Biochemist: What surface does this minibinder cover on its target, the 2-amino-4-hydroxy-6-hydroxymethyldihydropteridine pyrophosphokinase of Novosphingobium?

The target sequence is: MAGQGVAWDGEGAYLIALGSNMRHPSIGSPRRVLARALDMIGQEIGQVTAISPLLETPPVGPSRRRYLNAAAILETGLAPLEVMRELLAIEARLGRKRLGQDWQSRVLDLDIVLWSQGPWAQDDGQTSLVLPHPAFRQRDFVLAPARTIAGTWRDPLTGLSINQLHTRLTKPRHAPR

The 65-residue binder starts as: HKTRKEVYGKIGLFFLAMLKAMGMPEKEAEKIVKDVLDQIKAAKDEDVPELFLALEKKYLGDFRR

Predicted complex (target, then binder):
């Protein structure tokens, strides 16, 4: 359905960013890791109502592994900090270090990008959360998949849609007058 | 929809929360927040989104998560 009027009416709707660039010892490839994570989110946190295509991005830094990135829309009655805690728990369960690989190995990254009810900031001494995600506006690997399912969602701090943010990030710049 | 004053308040809270989360002392963060808000309030409405993005990159560009 091409209509977009429903996306803004989801109280408790969250735009989630997912990433993986490392095999899981038992689950397998990053593609399978992302699929498992989405299943767990849908079973344990709320309803996943949209999933972007997977975007393969080039390696960054010393890693030679390609990244797979995706975005999803999660509808849930949980408040932002509760959602973040649940996502962190899923990361921990799927992000076990391999023997000899040490703690720096990252199988799965999950972040909340946007919340339908606007900005949020909370620090309860154990978990801190700022929404919209503070780095998302500068990250093509977030904006590119996100625009496929939430392109008309607006960033409450700039007023720009995800489509507009992506265009600004990826457009060749002309000098201002 | 939301007024300009409501948006400015949320921008201020956003920058303050992020600067403190990056370890900046609160008084130093408040000075930066005031400077950010002063610039945004002085800008034309159509320029605010690009200004916000530039200020975000300037002060928060090294945030990693």
């Amino acid at each position: 359905m091409a209509g977009q009027g429903v996306a803004w009416d989801g109280e408790g709707a969250y735009l989630i960013a997912l990433g993986s660039n490392m095999r899981h010892p038992s689950i397998g490839s990053p593609r399978r890791v992302l699929a498992r994570a989405l299943d767990m989110i849908g079973q344990e946190i709320g309803q996943v109502t949209a999933i972007s295509p997977l975007l393969e991005t080039p390696p960054v830094g010393p890693s030679r592994r390609r990244y797979l990135n995706a975005a999803a829309i999660l509808e849930t009655g949980l408040a932002p900090l509760e959602v973040m805690r649940e996502l962190l728990a899923i990361e921990a369960r799927l992000g076990r270090k391999r023997l000899g690989q040490d703690w720096q190995s990252r199988v799965l990254d999950l972040d909340i990008v946007l919340w339908s009810q606007g900005p949020w900031a909370q620090d309860d001494g154990q978990t801190s959360l700022v929404l919209p995600h503070p780095a998302f506006r500068q990250r093509d690997f977030v904006l590119a998949p996100a625009r496929t399912i939430a392109g008309t969602w607006r960033d409450p701090l700039t007023g720009l849609s995800i489509n507009q943010l992506h265009t600004r990030l990826t457009k060749p710049r002309h000098a201002p007058r | 929809h939301k007024t300009r004053k409501e948006v400015y308040g949320k921008i201020g809270l956003f920058f303050l929360a992020m600067l403190k989360a990056m370890g900046m002392p609160e008084k130093e963060a408040e000075k930066i927040v005031k400077d950010v808000l002063d610039q945004i309030k002085a800008a034309k409405d159509e320029d605010v989104p690009e200004l916000f993005l530039a200020l975000e990159k300037k002060y928060l560009g090294d945030f990693r998560r």

Structural biologist: Mostly loops. The binder's first helix lies against the target's Pro119, Val130, Pro134 and Leu157, its third helix meets Arg137, Leu157, Thr158, Leu160, Leu165 and Arg168, and its tail reaches Pro134 and Asp111. All structures and outcomes here are computed predictions, with no binding measurements behind them.

Biochemist: Taking the start as the incumbent, the design to beat, what does K57V in the third helix do?

Structural biologist: Predicted binding is essentially unchanged. Lysine and valine both only graze the target's Gln138. Elsewhere, the backbone of binder Phe63 gains a hydrogen bond to target Arg139, while binder Glu56 stops packing against target Arg137. Lys57 stays.

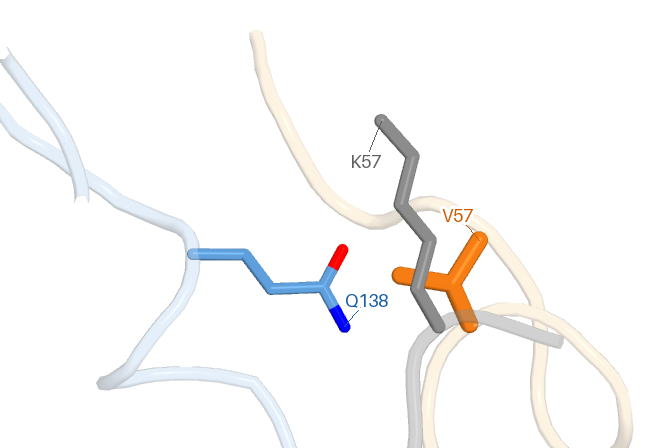
K57V beside target Gln138, with the old side chain gray, the new one orange and the target's residues blue. Each close-up shows one of several predicted models, with close polar atoms joined by dashes; only those that persist from model to model count as bonds in the text.

Biochemist: What about P49S/E56T, in the same helix?

Structural biologist: That variant is inferior by the score. In the incumbent, Pro49 rests on target Leu160 and Glu56 forms a salt bridge with target Arg137. The variant cannot be placed reliably. Losing either the nonpolar ring or the charge could be responsible.

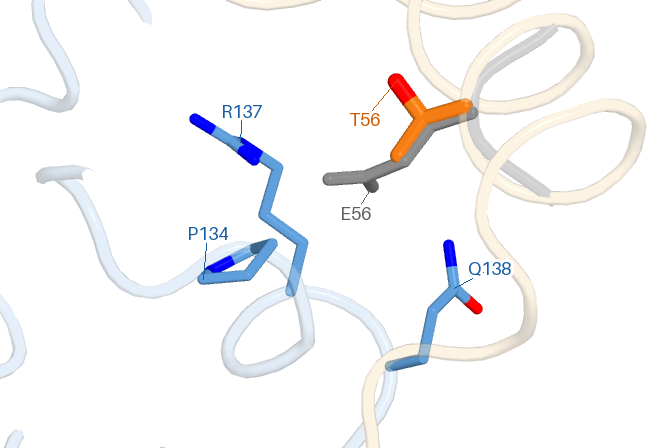
E56T, overlaid on the incumbent's pose, with target Pro134, Arg137 and Gln138.

Biochemist: And P49H/R65E, which also alters the end of the tail?

Structural biologist: Predicted binding is reduced, and the model settles on no dependable pose. Binder Arg65 pairs with target Asp111, so glutamate would bring like charges together. But the proline against target Leu160 goes too, and the two effects cannot be separated.

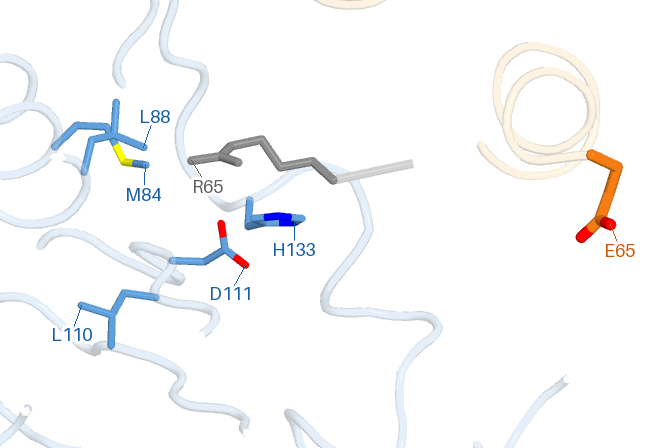
R65E, overlaid on the incumbent's pose, with target residues including Asp111 and His133.

Biochemist: How does F52Y fare in the third helix?

Structural biologist: It is predicted to be neutral, so Phe52 stays. Phenylalanine lies against target Arg137, Leu157 and Thr158; tyrosine keeps the latter two. The pose shifts, and target Pro134 trades binder Phe14 and Met18 for Arg64. The interface seems to accommodate the hydroxyl by rearranging.

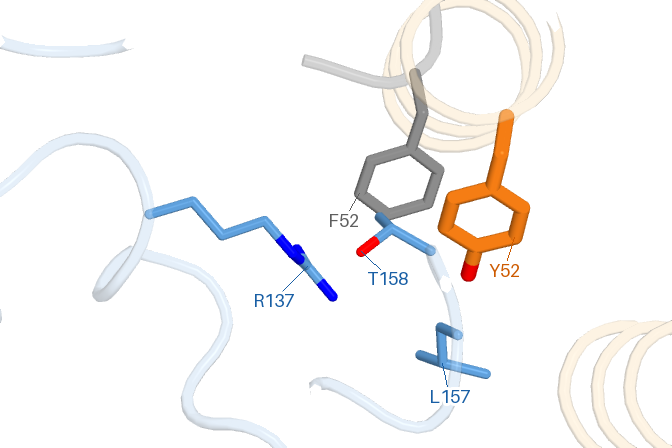
F52Y with target Arg137, Leu157 and Thr158.

Biochemist: What happens with V7L/K10E in the first helix?

Structural biologist: Predicted binding is improved, and this becomes the incumbent. Val7 hardly reaches target Pro156 and Leu157, whereas the longer leucine settles against Leu157. Glu10 lies on target Pro119 as lysine does, and binder Lys2 gains a hydrogen bond to the backbone of target Pro156. Fuller nonpolar packing is a plausible cause, though neither substitution is tested alone.

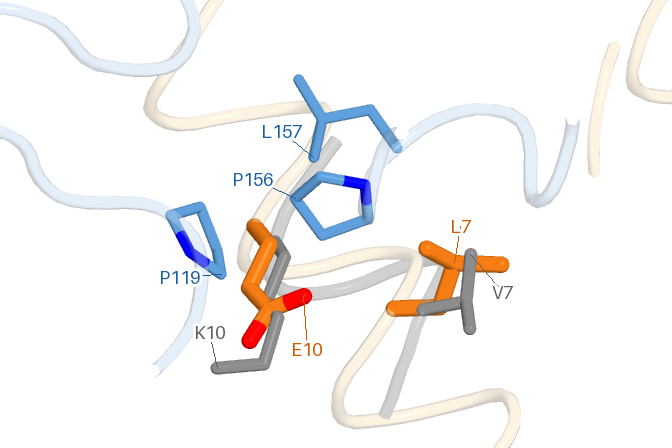
V7L/K10E with target Pro119, Pro156 and Leu157.

Biochemist: And L13T, further along that helix?

Structural biologist: It is superior by the score and is carried forward. Leu13 has no consistent contact with the target, and the smaller, more polar threonine only brushes target Ala121. The contacts do not explain the gain.

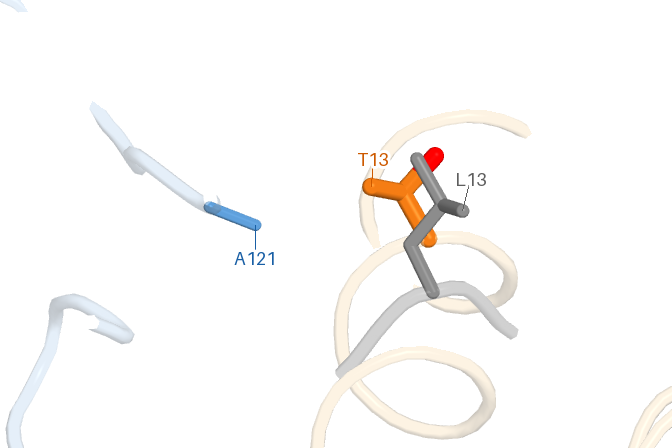
L13T with target Ala121.

Biochemist: What does F52D do?

Structural biologist: It is predicted to be strongly deleterious, leaving no reliable pose. Aspartate is short and charged, a poor replacement for a ring lying against target Arg137, Leu157 and Thr158. Since tyrosine is tolerated, this site probably needs a broad nonpolar face more than a charge partner for the arginine.

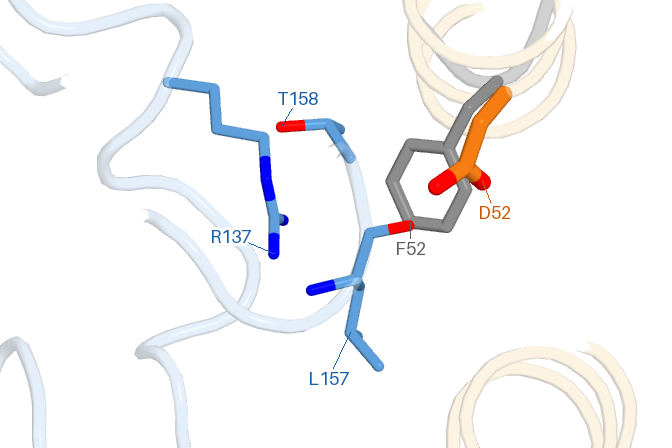
F52D, overlaid on the incumbent's pose, with target Arg137, Leu157 and Thr158.

Biochemist: How about K2Y, in the binder's opening loop?

Structural biologist: The variant is inferior by the score. Lys2 donates a hydrogen bond to the backbone of target Pro156, while tyrosine leans on target Pro119 instead. The new packing apparently does not repay the lost bond.

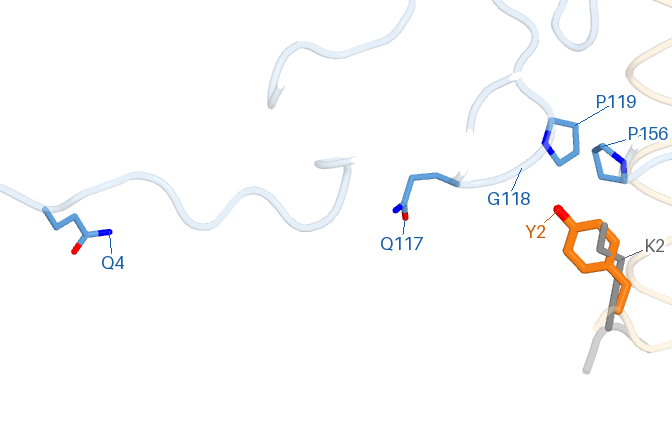
K2Y with target residues including Pro119 and Pro156.

Biochemist: And F14L/F52E, across the first and third helices?

Structural biologist: Predicted binding is greatly reduced, and the binder's placement becomes uncertain. Phe14 spans target Val130, Pro134 and Leu157, which leucine may cover less fully. Glutamate puts an acid in place of the Phe52 ring, as aspartate does, and that alone might account for the drop. The cost of F14L remains unknown.

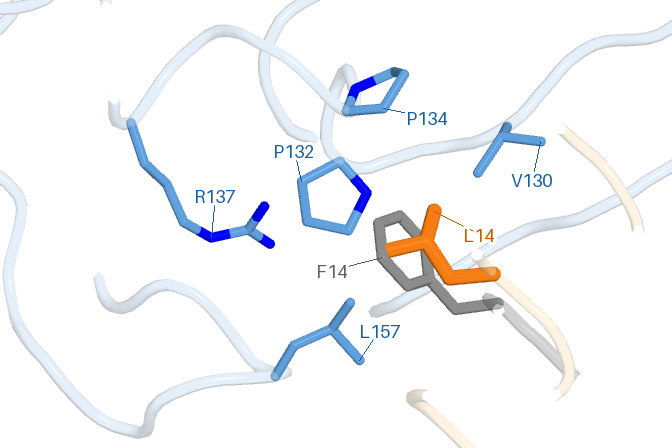
F14L with target residues including Val130, Pro134 and Leu157.

Biochemist: What about K2L/L53S, in the opening loop and third helix?

Structural biologist: That pair is far inferior by the score, with no trustworthy pose. Leucine cannot make the hydrogen bond from binder Lys2 to target Pro156, and serine lacks the bulk that Leu53 sets against target Arg137 and Leu165. Both losses may contribute.

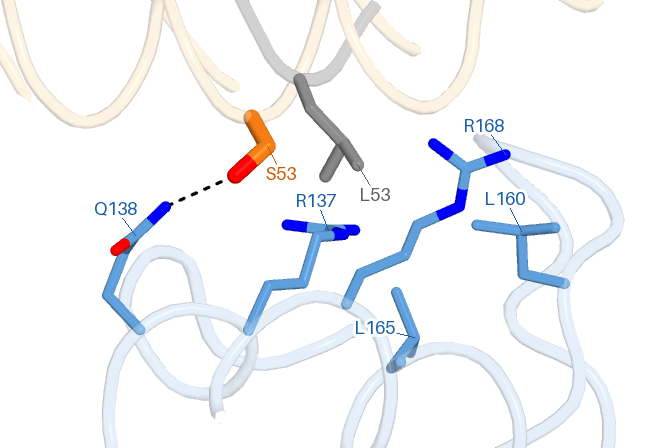
L53S with target residues including Arg137, Leu165 and Arg168.

Biochemist: How does M18S/E50D compare, with substitutions in the first and third helices?

Structural biologist: Predicted binding is greatly improved, making this the incumbent. Met18 touches target Val130 and Pro134, while serine keeps only Pro134. Asp50 retains the salt bridge to target Arg168 without glutamate's packing against it, and binder Arg64 now rests on target Trp103. Shorter side chains may let the binder seat better, but the contacts do not readily explain so large a gain, and neither substitution can take sole credit.

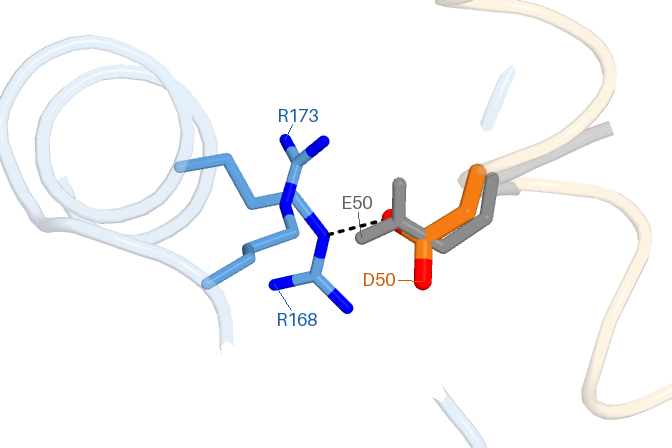
E50D with target Arg168 and Arg173.

Biochemist: What does L53Y/F63V do in the third helix and tail?

Structural biologist: It is predicted to be strongly deleterious. In the incumbent, Leu53 nestles against target Arg137, Leu165 and Arg168, with a hydrogen bond from its backbone to target Gln138. Tyrosine merely packs against Arg137 and Gln138. Valine keeps Phe63's contacts with target Pro134 and Arg139 but exchanges His133 for Ala135. Binder Arg64 leaves target Trp103 and bonds through its backbone to Arg139. Poorer fit at either substituted site could be the cause.

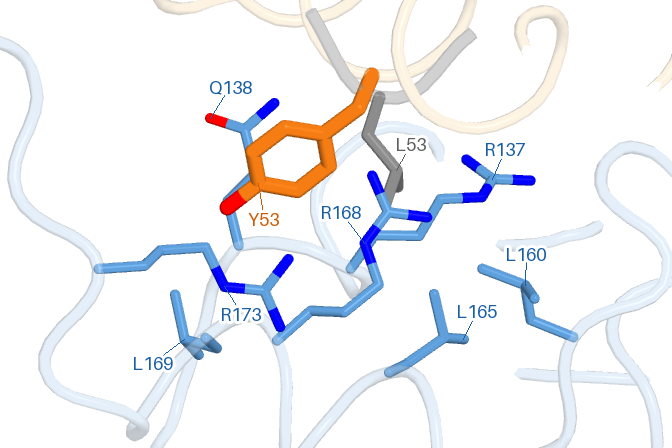
L53Y with target residues including Arg137, Gln138, Leu165 and Arg168.

Biochemist: And E56R/R64A, in those same segments?

Structural biologist: Predicted binding is reduced. Arg56 hydrogen-bonds to target Gln138 and the Pro134 backbone, but glutamate's salt bridge to target Arg137 is gone. Ala64 gives up target Trp103 and only skims Arg139, while binder Leu53 loses target Arg168. Binder Gly61 and Asp62 add hydrogen bonds to the target, but these seem not to make up for the lost charge pairing and packing.

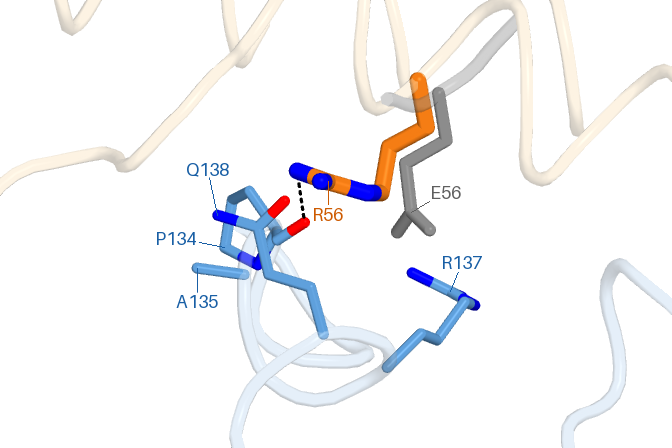
E56R with target Pro134, Ala135, Arg137 and Gln138.

Biochemist: What about L53W alone?

Structural biologist: It is inferior by the score. Tryptophan keeps leucine's packing partners and also lies against target Gln138 and Leu169. However, the backbone hydrogen bond to Gln138 disappears, as does the contact of binder Arg64 with target Trp103. The large ring may disturb the seating, so touching more of the target need not mean fitting it better.

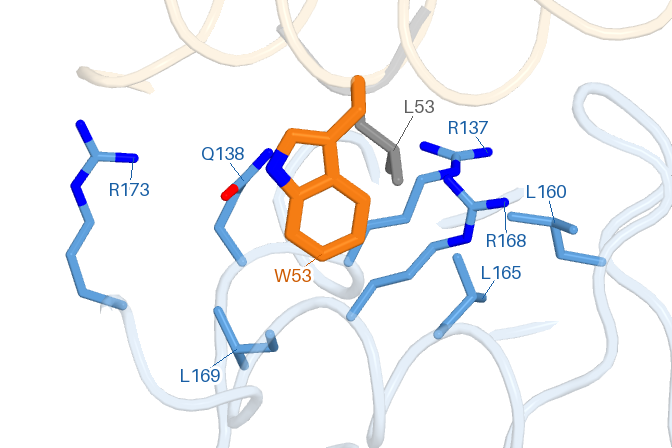
L53W with target residues including Gln138, Leu165, Arg168 and Leu169.

Biochemist: Back in the first helix, how does E10Y fare?

Structural biologist: The substitution is predicted to be deleterious. Either side chain rests on target Pro119, but with tyrosine, binder Lys2 loses its bond to target Pro156 and binder Leu53 parts from target Arg168. The cost appears to be indirect.

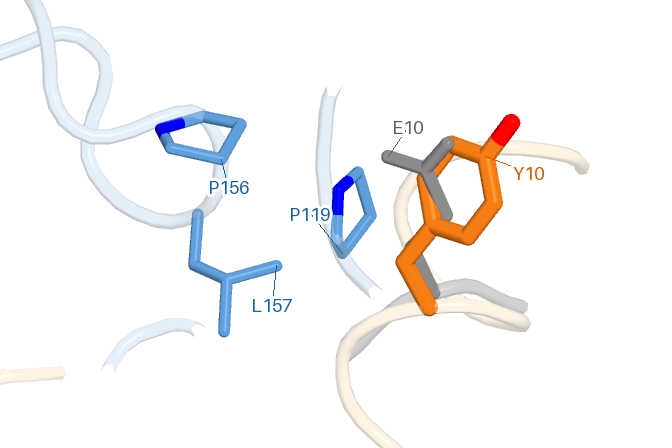
E10Y with target Pro119, Pro156 and Leu157.

Biochemist: And K57R?

Structural biologist: Predicted binding is about unchanged, so the incumbent stands. Arginine forms a hydrogen bond with target Gln138, which lysine scarcely reaches, while binder Arg64 loses target Trp103. With valine also neutral, this position seems permissive, and the Trp103 contact looks dispensable here.

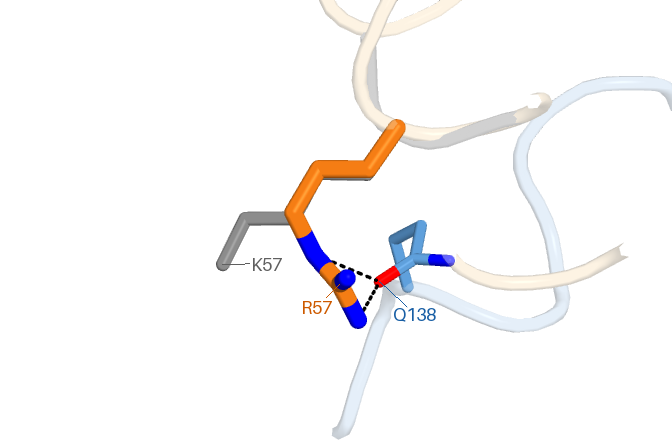
K57R with target Gln138.

Biochemist: What does D50A/E56V do in the third helix?

Structural biologist: Predicted binding is sharply reduced. The salt bridges from Asp50 to target Arg168 and from Glu56 to target Arg137 both vanish. The binder adopts a different pose, with Ala50 lacking a steady partner and Val56 against target Ala121. This suggests that the acids, singly or together, help orient the helix.

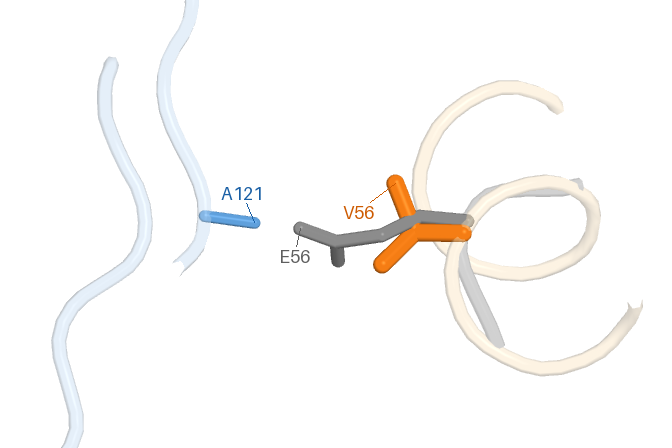
E56V with target Ala121, the incumbent overlaid on the variant's pose.

Biochemist: Which design ranks highest overall?

Structural biologist: The one carrying V7L/K10E/L13T/M18S/E50D. It is far superior to the start by the score, and its interface is predicted with confidence.

Its sequence is: HKTRKELYGEIGTFFLASLKAMGMPEKEAEKIVKDVLDQIKAAKDEDVPDLFLALEKKYLGDFRR

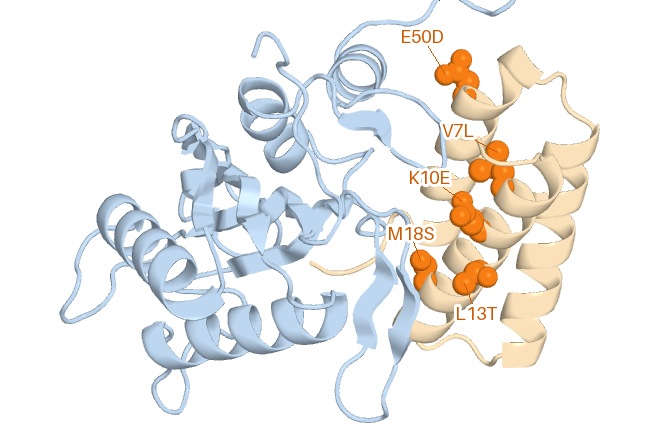
The whole final complex, with the target pale blue, the binder pale orange and the side chains that differ from the start as orange spheres.

Biochemist: So what does this target want from a binder?

Structural biologist: The predictions favor a nonpolar center flanked by matched charges. The binder's Leu7, Phe14 and Phe52 gather around target Leu157, with Phe14 extending to target Val130 and Pro134, and Pro49 covering target Leu160. Binder position 52 does best with an aromatic ring, and position 53 with leucine's moderate bulk against target Arg137 and Leu165.

Around that center, they favor acids at binder positions 50 and 56, facing target Arg168 and Arg137, and lysine at position 2 for the target's Pro156 backbone. The favored tail sets Phe63 on target His133 and Pro134, and Arg65 beside target Asp111. The evidence for those acids and the tail comes from paired substitutions, as does that for Leu7, Phe14, Ser18 and Pro49. Threonine is preferred to leucine at binder position 13, while position 57 has latitude.

The predictions argue against an acid at binder position 52, tyrosine at 2 or 10, and tryptophan at 53. Less directly, they also disfavor serine or tyrosine at 53, and removing or reversing the charges that pair with the target.